Predicted effects of edits to a minibinder against a PadR family transcriptional regulator

The target is a transcriptional regulator of the PadR family.

Target sequence: MASERSDLLQGTLDMLVLKIVALEPAHGYGIAHRIQQISREVLQIQQGSLYPALHRLEKRGWLKADWRESETGRDAKFYSLTRLGRKQLESETANWARLSGAVELILKTAE

Starting binder sequence: SLTPQERMRRTVATFERDFRRALAAGDQEAFGFAFEDAFGLAGLFPTKEQRTEVVDRIIEAAAAQ

All structures and outcomes described here come from computational prediction, and none has been measured in an experiment.

The first variant makes the edit L44R in helix 2 of the binder, where the leucine only grazes target D75. Predicted affinity increases over the starting design, and this variant becomes the running best. The arginine itself makes no consistent contact with the target. Elsewhere, binder E36 gains a hydrogen bond and packing with target H27 while giving up its bond to the backbone of target G28 and its packing against target Y29, and binder V55 meets target H55. The benefit may be indirect, since the contacts at position 44 do not explain it.

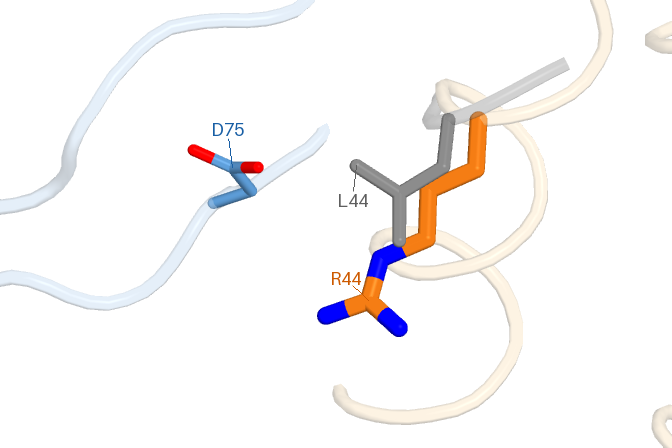
L44R is shown near target D75, with the old side chain in gray, the new one in orange and the target residue in blue. In every panel, a dashed line is a polar contact in that particular model; some don't hold up in repeat predictions, and the text doesn't count them.

The next variant combines G32V/D56W. Binder G32, in helix 2, lightly touches target Q47 and Y51, while binder D56, in helix 3, forms a hydrogen bond with target H55 and a salt bridge with target K59. The pair is predicted to be very harmful and is dropped. No reliable bound arrangement emerges, so new contacts cannot be assigned. Tryptophan cannot replace the charge pairing of aspartate with lysine, and a β-branched valine may sit poorly in the helix, but the two effects cannot be separated here.

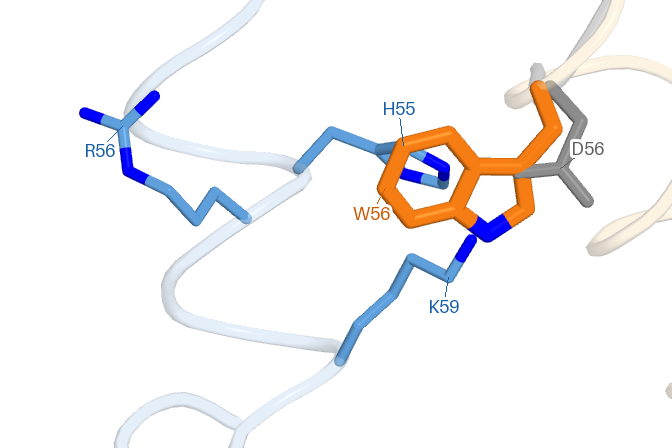
D56W is shown with target H55, R56 and K59, with the variant laid onto the earlier design's pose.

E36W replaces a helix 2 glutamate that lies against target H27 and Y51 and hydrogen bonds to both, as well as to the backbone of target Y29. Predicted affinity decreases sharply, leaving the running best unchanged. The binder can no longer be placed on the target with confidence. A carboxylate can accept several hydrogen bonds in a small space, and a bulky indole probably leaves those target groups without a partner.

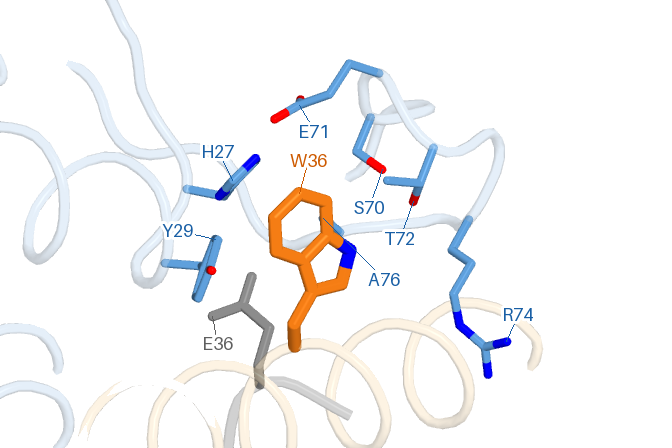
E36W is shown among target H27, Y29, S70, E71, T72, R74 and A76.

Near the end of helix 3, A63E changes an alanine that has no lasting contact with the target. The edit is predicted to be harmless but brings no advantage, and the running best still carries only L44R. The glutamate rests against target P52, and binder E29 engages target Y29. Binder E36 trades target H27 for the backbone of target G28, and binder V55 leaves target H55. These gains and losses may roughly cancel.

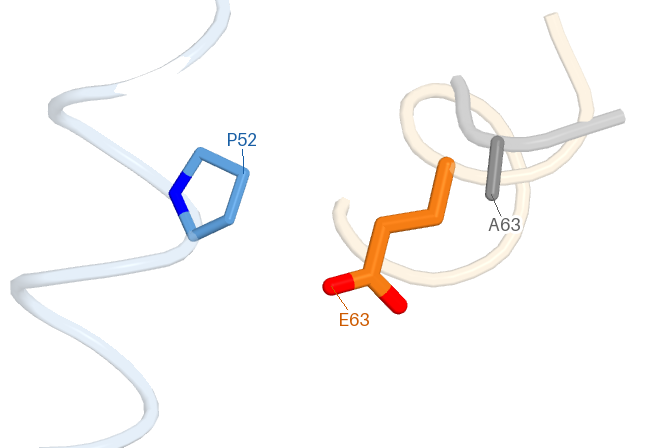
A63E is shown beside target P52.

F31I/A63E pairs that same edit with a change in helix 2, where binder F31 lies against target Q47. This variant is predicted to bind more tightly, and the running best becomes F31I/L44R/A63E. The isoleucine keeps the contact with target Q47, while the glutamate only brushes target P52. Binder E36 recovers its bond to the target G28 backbone and its packing with target Y29, and binder V55 moves from target H55 to W67. Because A63E alone is neutral, the gain probably comes from F31I, at least in this combination. A smaller hydrophobic side chain may let helix 2 settle more comfortably against the target.

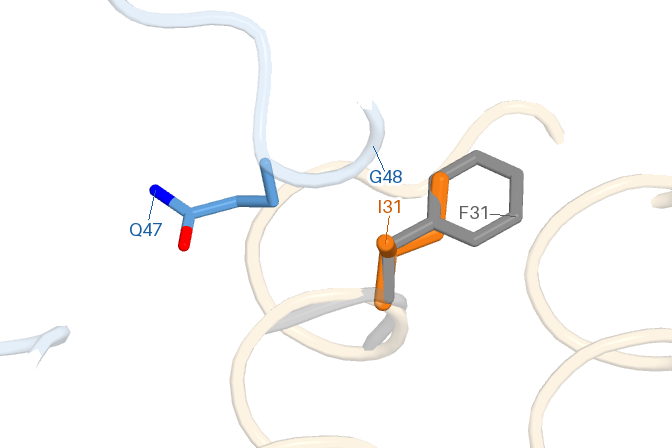
F31I is shown with target Q47 and G48.

I31Y/I59N replaces two binder isoleucines: I31, which touches target Q47, and I59 in helix 3, which lies across target Y51, P52 and H55. The variant is predicted to bind much more weakly and is set aside. The tyrosine reaches target Q47 and G48. The asparagine keeps only target H55, to which it now hydrogen bonds, while binder D56 loses its own bond to that histidine. Lost hydrophobic cover at position 59 and renewed aromatic bulk at position 31 are both plausible causes, and neither is isolated.

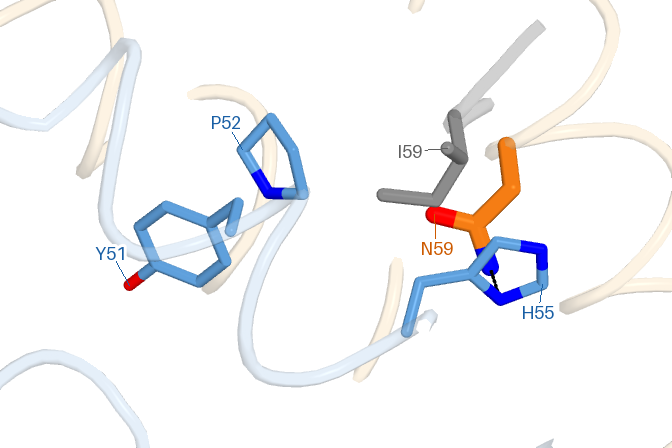
I59N is shown with target Y51, P52 and H55.

G43F puts an aromatic ring on a helix 2 glycine that makes only glancing contact with target W67. Predicted affinity decreases greatly, so the glycine stays. The phenylalanine does press against target W67 and D75. However, the backbone hydrogen bond from binder F39 to target W67 gives way to simple packing, and binder R51 loses contact with that tryptophan. The added bulk appears to disturb an arrangement worth more than the contacts it brings.

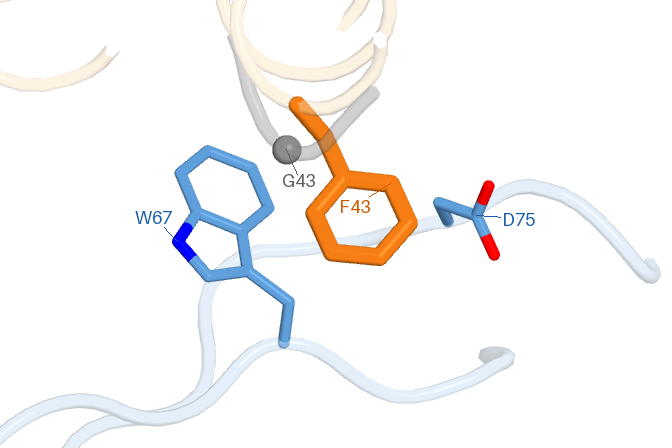
G43F is shown with target W67 and D75.

Early in helix 2, E29P replaces a glutamate that skims target Y29. Predicted affinity is essentially unchanged, and the edit is not carried forward. The proline touches the same tyrosine just as lightly, and the other contacts hold. Proline is often tolerated in the first turn of a helix, where its missing amide hydrogen matters little, which may be the case here.

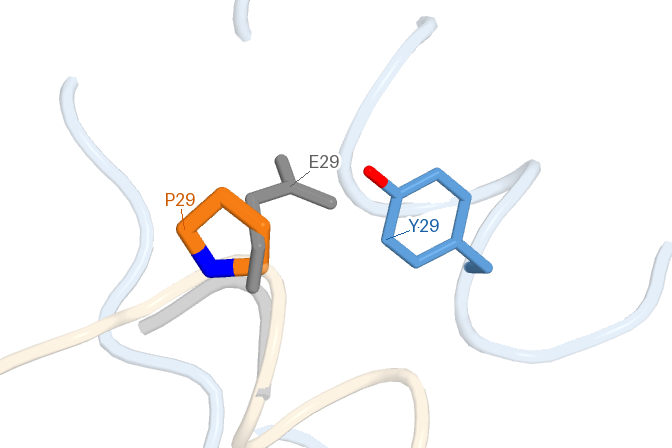
E29P is shown beside target Y29.

F33W enlarges a helix 2 phenylalanine that has no regular partner on the target. The edit is predicted to be harmless, with no gain to displace the running best. The tryptophan reaches target Y29 and R74, and binder E36 and V55 pick up packing with target H27 and H55, respectively. In exchange, binder E36 loses its bond to the target G28 backbone, binder V55 leaves target W67, and binder I59 leaves target Y51. The larger ring seems to redistribute contacts without a net benefit.

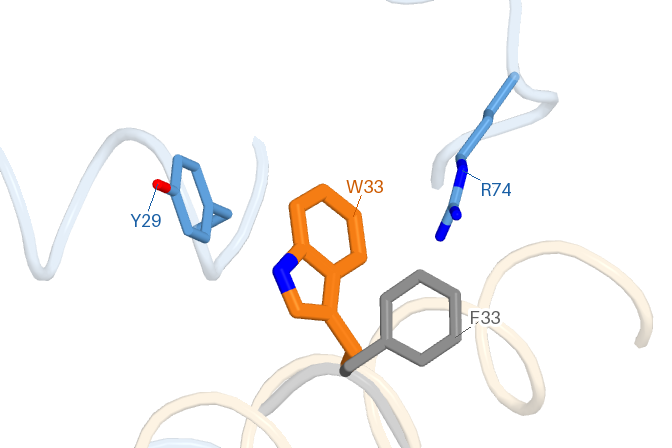
F33W is shown with target Y29 and R74.

In helix 3, R51V shortens an arginine that lies against target W67. This edit is predicted to be strongly harmful, and the arginine is retained. The valine makes no persistent contact with the target, and nothing changes elsewhere. Arginine can lay its long chain and flat, charged tip against an indole ring, and valine is probably too short to do anything comparable.

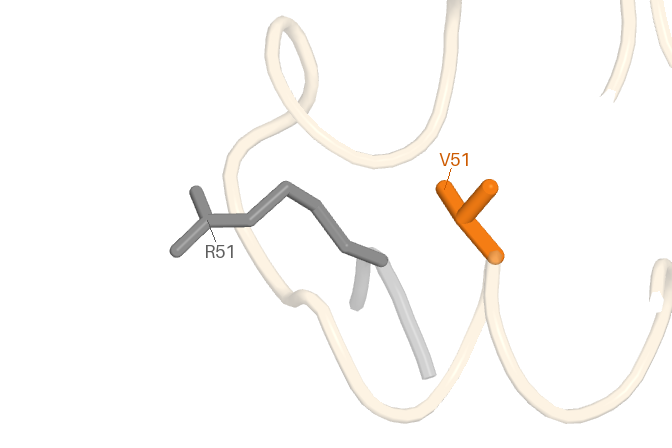
R51V is shown with the old binder laid onto the new pose and no target residue near enough to be drawn.

G40H adds a side chain at a helix 2 glycine that lies just within reach of target W67 and D75. The variant is predicted to bind about as tightly as the running best and is not adopted. The histidine sits against target R74 and D75 and hydrogen bonds to the backbone of the latter, while binder E63 settles onto target P52. There is evidently room for the ring, but its polar contacts may only repay the cost of displacing water.

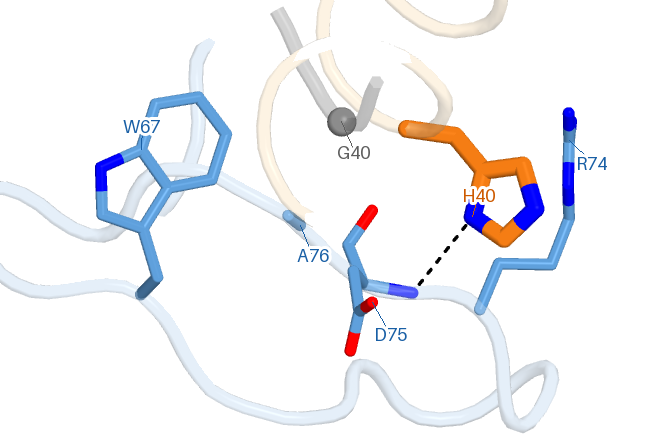
G40H is shown with target W67, R74, D75 and A76.

F39G removes the ring of a helix 2 residue that contacts target Y51 and K77 and hydrogen bonds through its backbone to target W67. Predicted affinity decreases steeply, and the phenylalanine is kept. Glycine preserves the backbone bond but neither side chain contact. Binder I59 also loses target Y51, and binder V55 shifts from target W67 to H55. The ring's packing is likely what matters, although glycine may also loosen the helix.

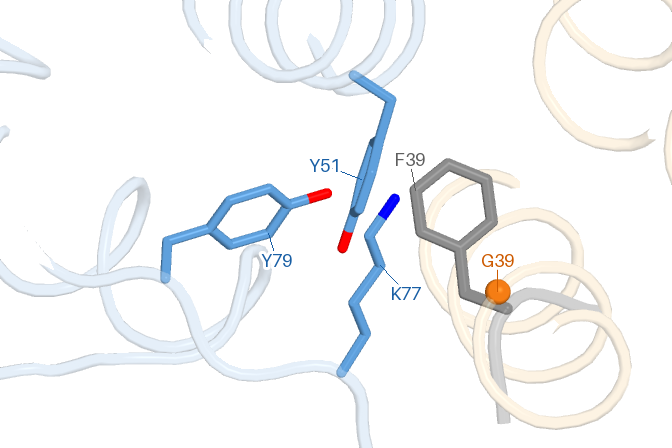
F39G is shown with target Y51, K77 and Y79.

G43P returns to the binder glycine at the edge of target W67. Much weaker binding is predicted, and the running best stands. The proline hardly touches the tryptophan, yet the losses match those of G43F: binder F39 no longer hydrogen bonds to target W67, and binder R51 no longer lies against it. The same pattern from two very different residues suggests that glycine allows a close approach here. Proline may additionally distort this part of the helix.

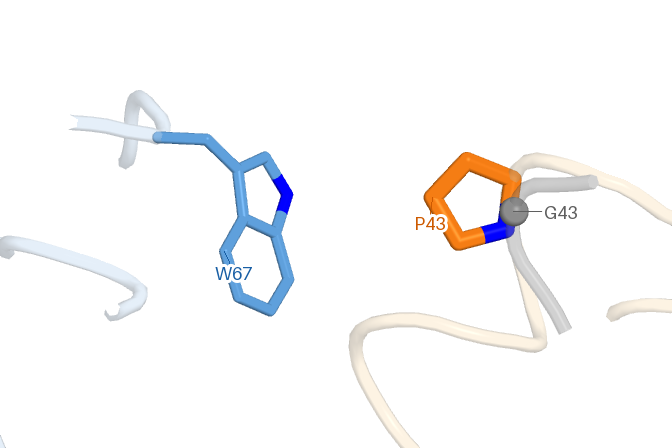
G43P is shown beside target W67, with the old binder laid onto the new pose.

G32W places a tryptophan at the helix 2 glycine that lightly touches target Q47 and Y51. The edit is predicted to be helpful and joins F31I/L44R/A63E in the running best. The indole contacts target Y29, A32, I45, Q47, L50 and Y51. Binder Q28 rearranges its hydrogen bonding with target Q47, and binder F35 now meets that glutamine too, although binder V55 and I59 lose target W67 and Y51, respectively. The tryptophan probably fills a largely hydrophobic pocket that glycine leaves empty. A simple lack of space at position 32 is therefore an unlikely explanation for the G32V/D56W result.

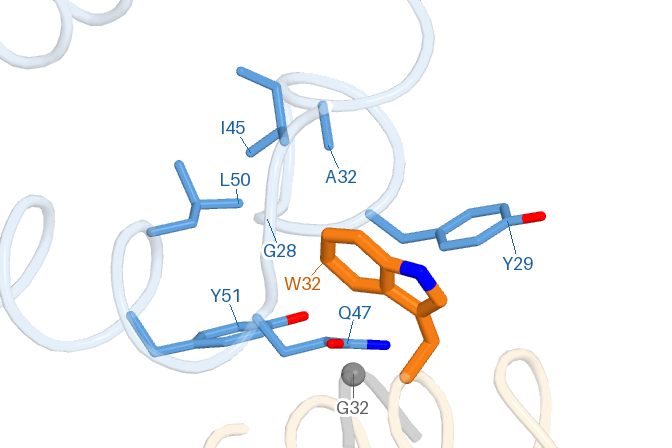
G32W is shown among target G28, Y29, A32, I45, Q47, L50 and Y51.

A42G removes the methyl group of a helix 2 alanine in marginal contact with target W67. The variant is predicted to bind far more weakly, so the alanine remains. The glycine still grazes the tryptophan, but the binder shifts on the target, and binder E29 loses its packing against target Y29. The local contacts do not account for so large an effect. Alanine favors helices much more than glycine does and may help hold this segment in position.

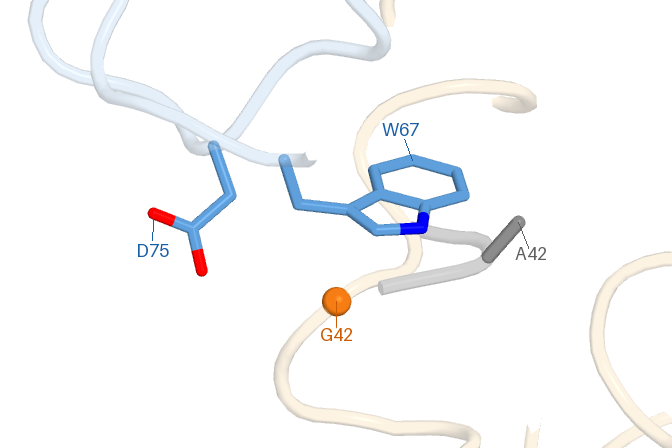
A42G is shown with target W67 and D75, with the old binder laid onto the new pose.

E36I substitutes the binder glutamate that now hydrogen bonds to target H27 and Y51 and to the backbone of target G28 and Y29, while nestling against target G28, Y29 and Y51. The edit is predicted to be severely harmful and is not kept. As with E36W, no dependable placement of the binder is obtained. The similar results for an aromatic and an aliphatic replacement suggest that this site needs the hydrogen bond acceptors of glutamate, for which hydrophobic packing is a poor substitute.

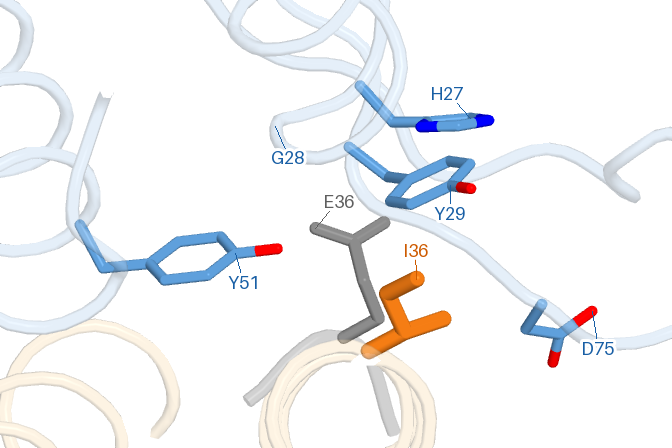
E36I is shown with target H27, G28, Y29, Y51 and D75.

The best design overall is F31I/G32W/L44R/A63E. It is predicted to bind much more tightly than the starting design, and its interface is modelled with confidence.

Final binder sequence: SLTPQERMRRTVATFERDFRRALAAGDQEAIWFAFEDAFGLAGRFPTKEQRTEVVDRIIEAAEAQ

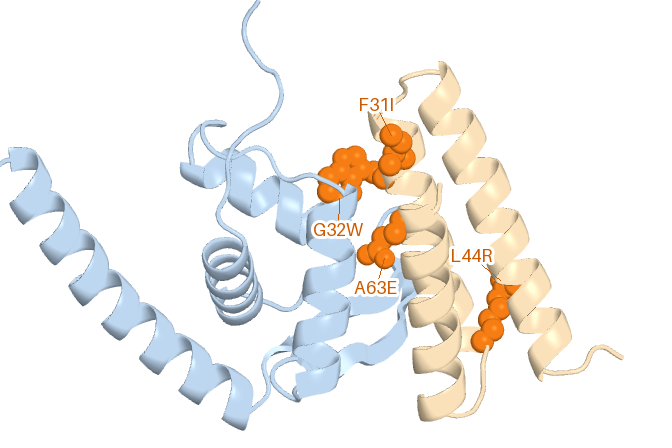
The whole final complex is shown with the target in pale blue, the binder in pale orange and the side chains that differ from the start as orange spheres.

The predictions favor a binder whose helix 2 carries most of the interface. They call for glutamate at position 36, bonded to target H27, Y51 and the G28 and Y29 backbone, and for tryptophan at position 32, in the pocket lined by target Y29, A32, I45, Q47, L50 and Y51. Position 39 is best served by an aromatic ring against target Y51 and K77. Around target Q47, isoleucine appears preferable to phenylalanine at binder position 31, alongside hydrogen bonds from binder Q28 and packing from binder F35. Arginine is favored over leucine at position 44, though without a direct contact to explain it.

On helix 3, the predictions favor a long arginine at position 51 against target W67. They also support keeping aspartate at 56 for target H55 and K59 and a hydrophobic residue at 59 for target P52 and H55, although both are tested only in double edits. They disfavor hydrophobic replacements at binder position 36, truncation at 39 or 51, glycine at 42, and phenylalanine or proline in place of the glycine at 43. Binder positions 29, 33, 40 and 63 tolerate the edits tried, but added contacts there do not by themselves raise predicted affinity.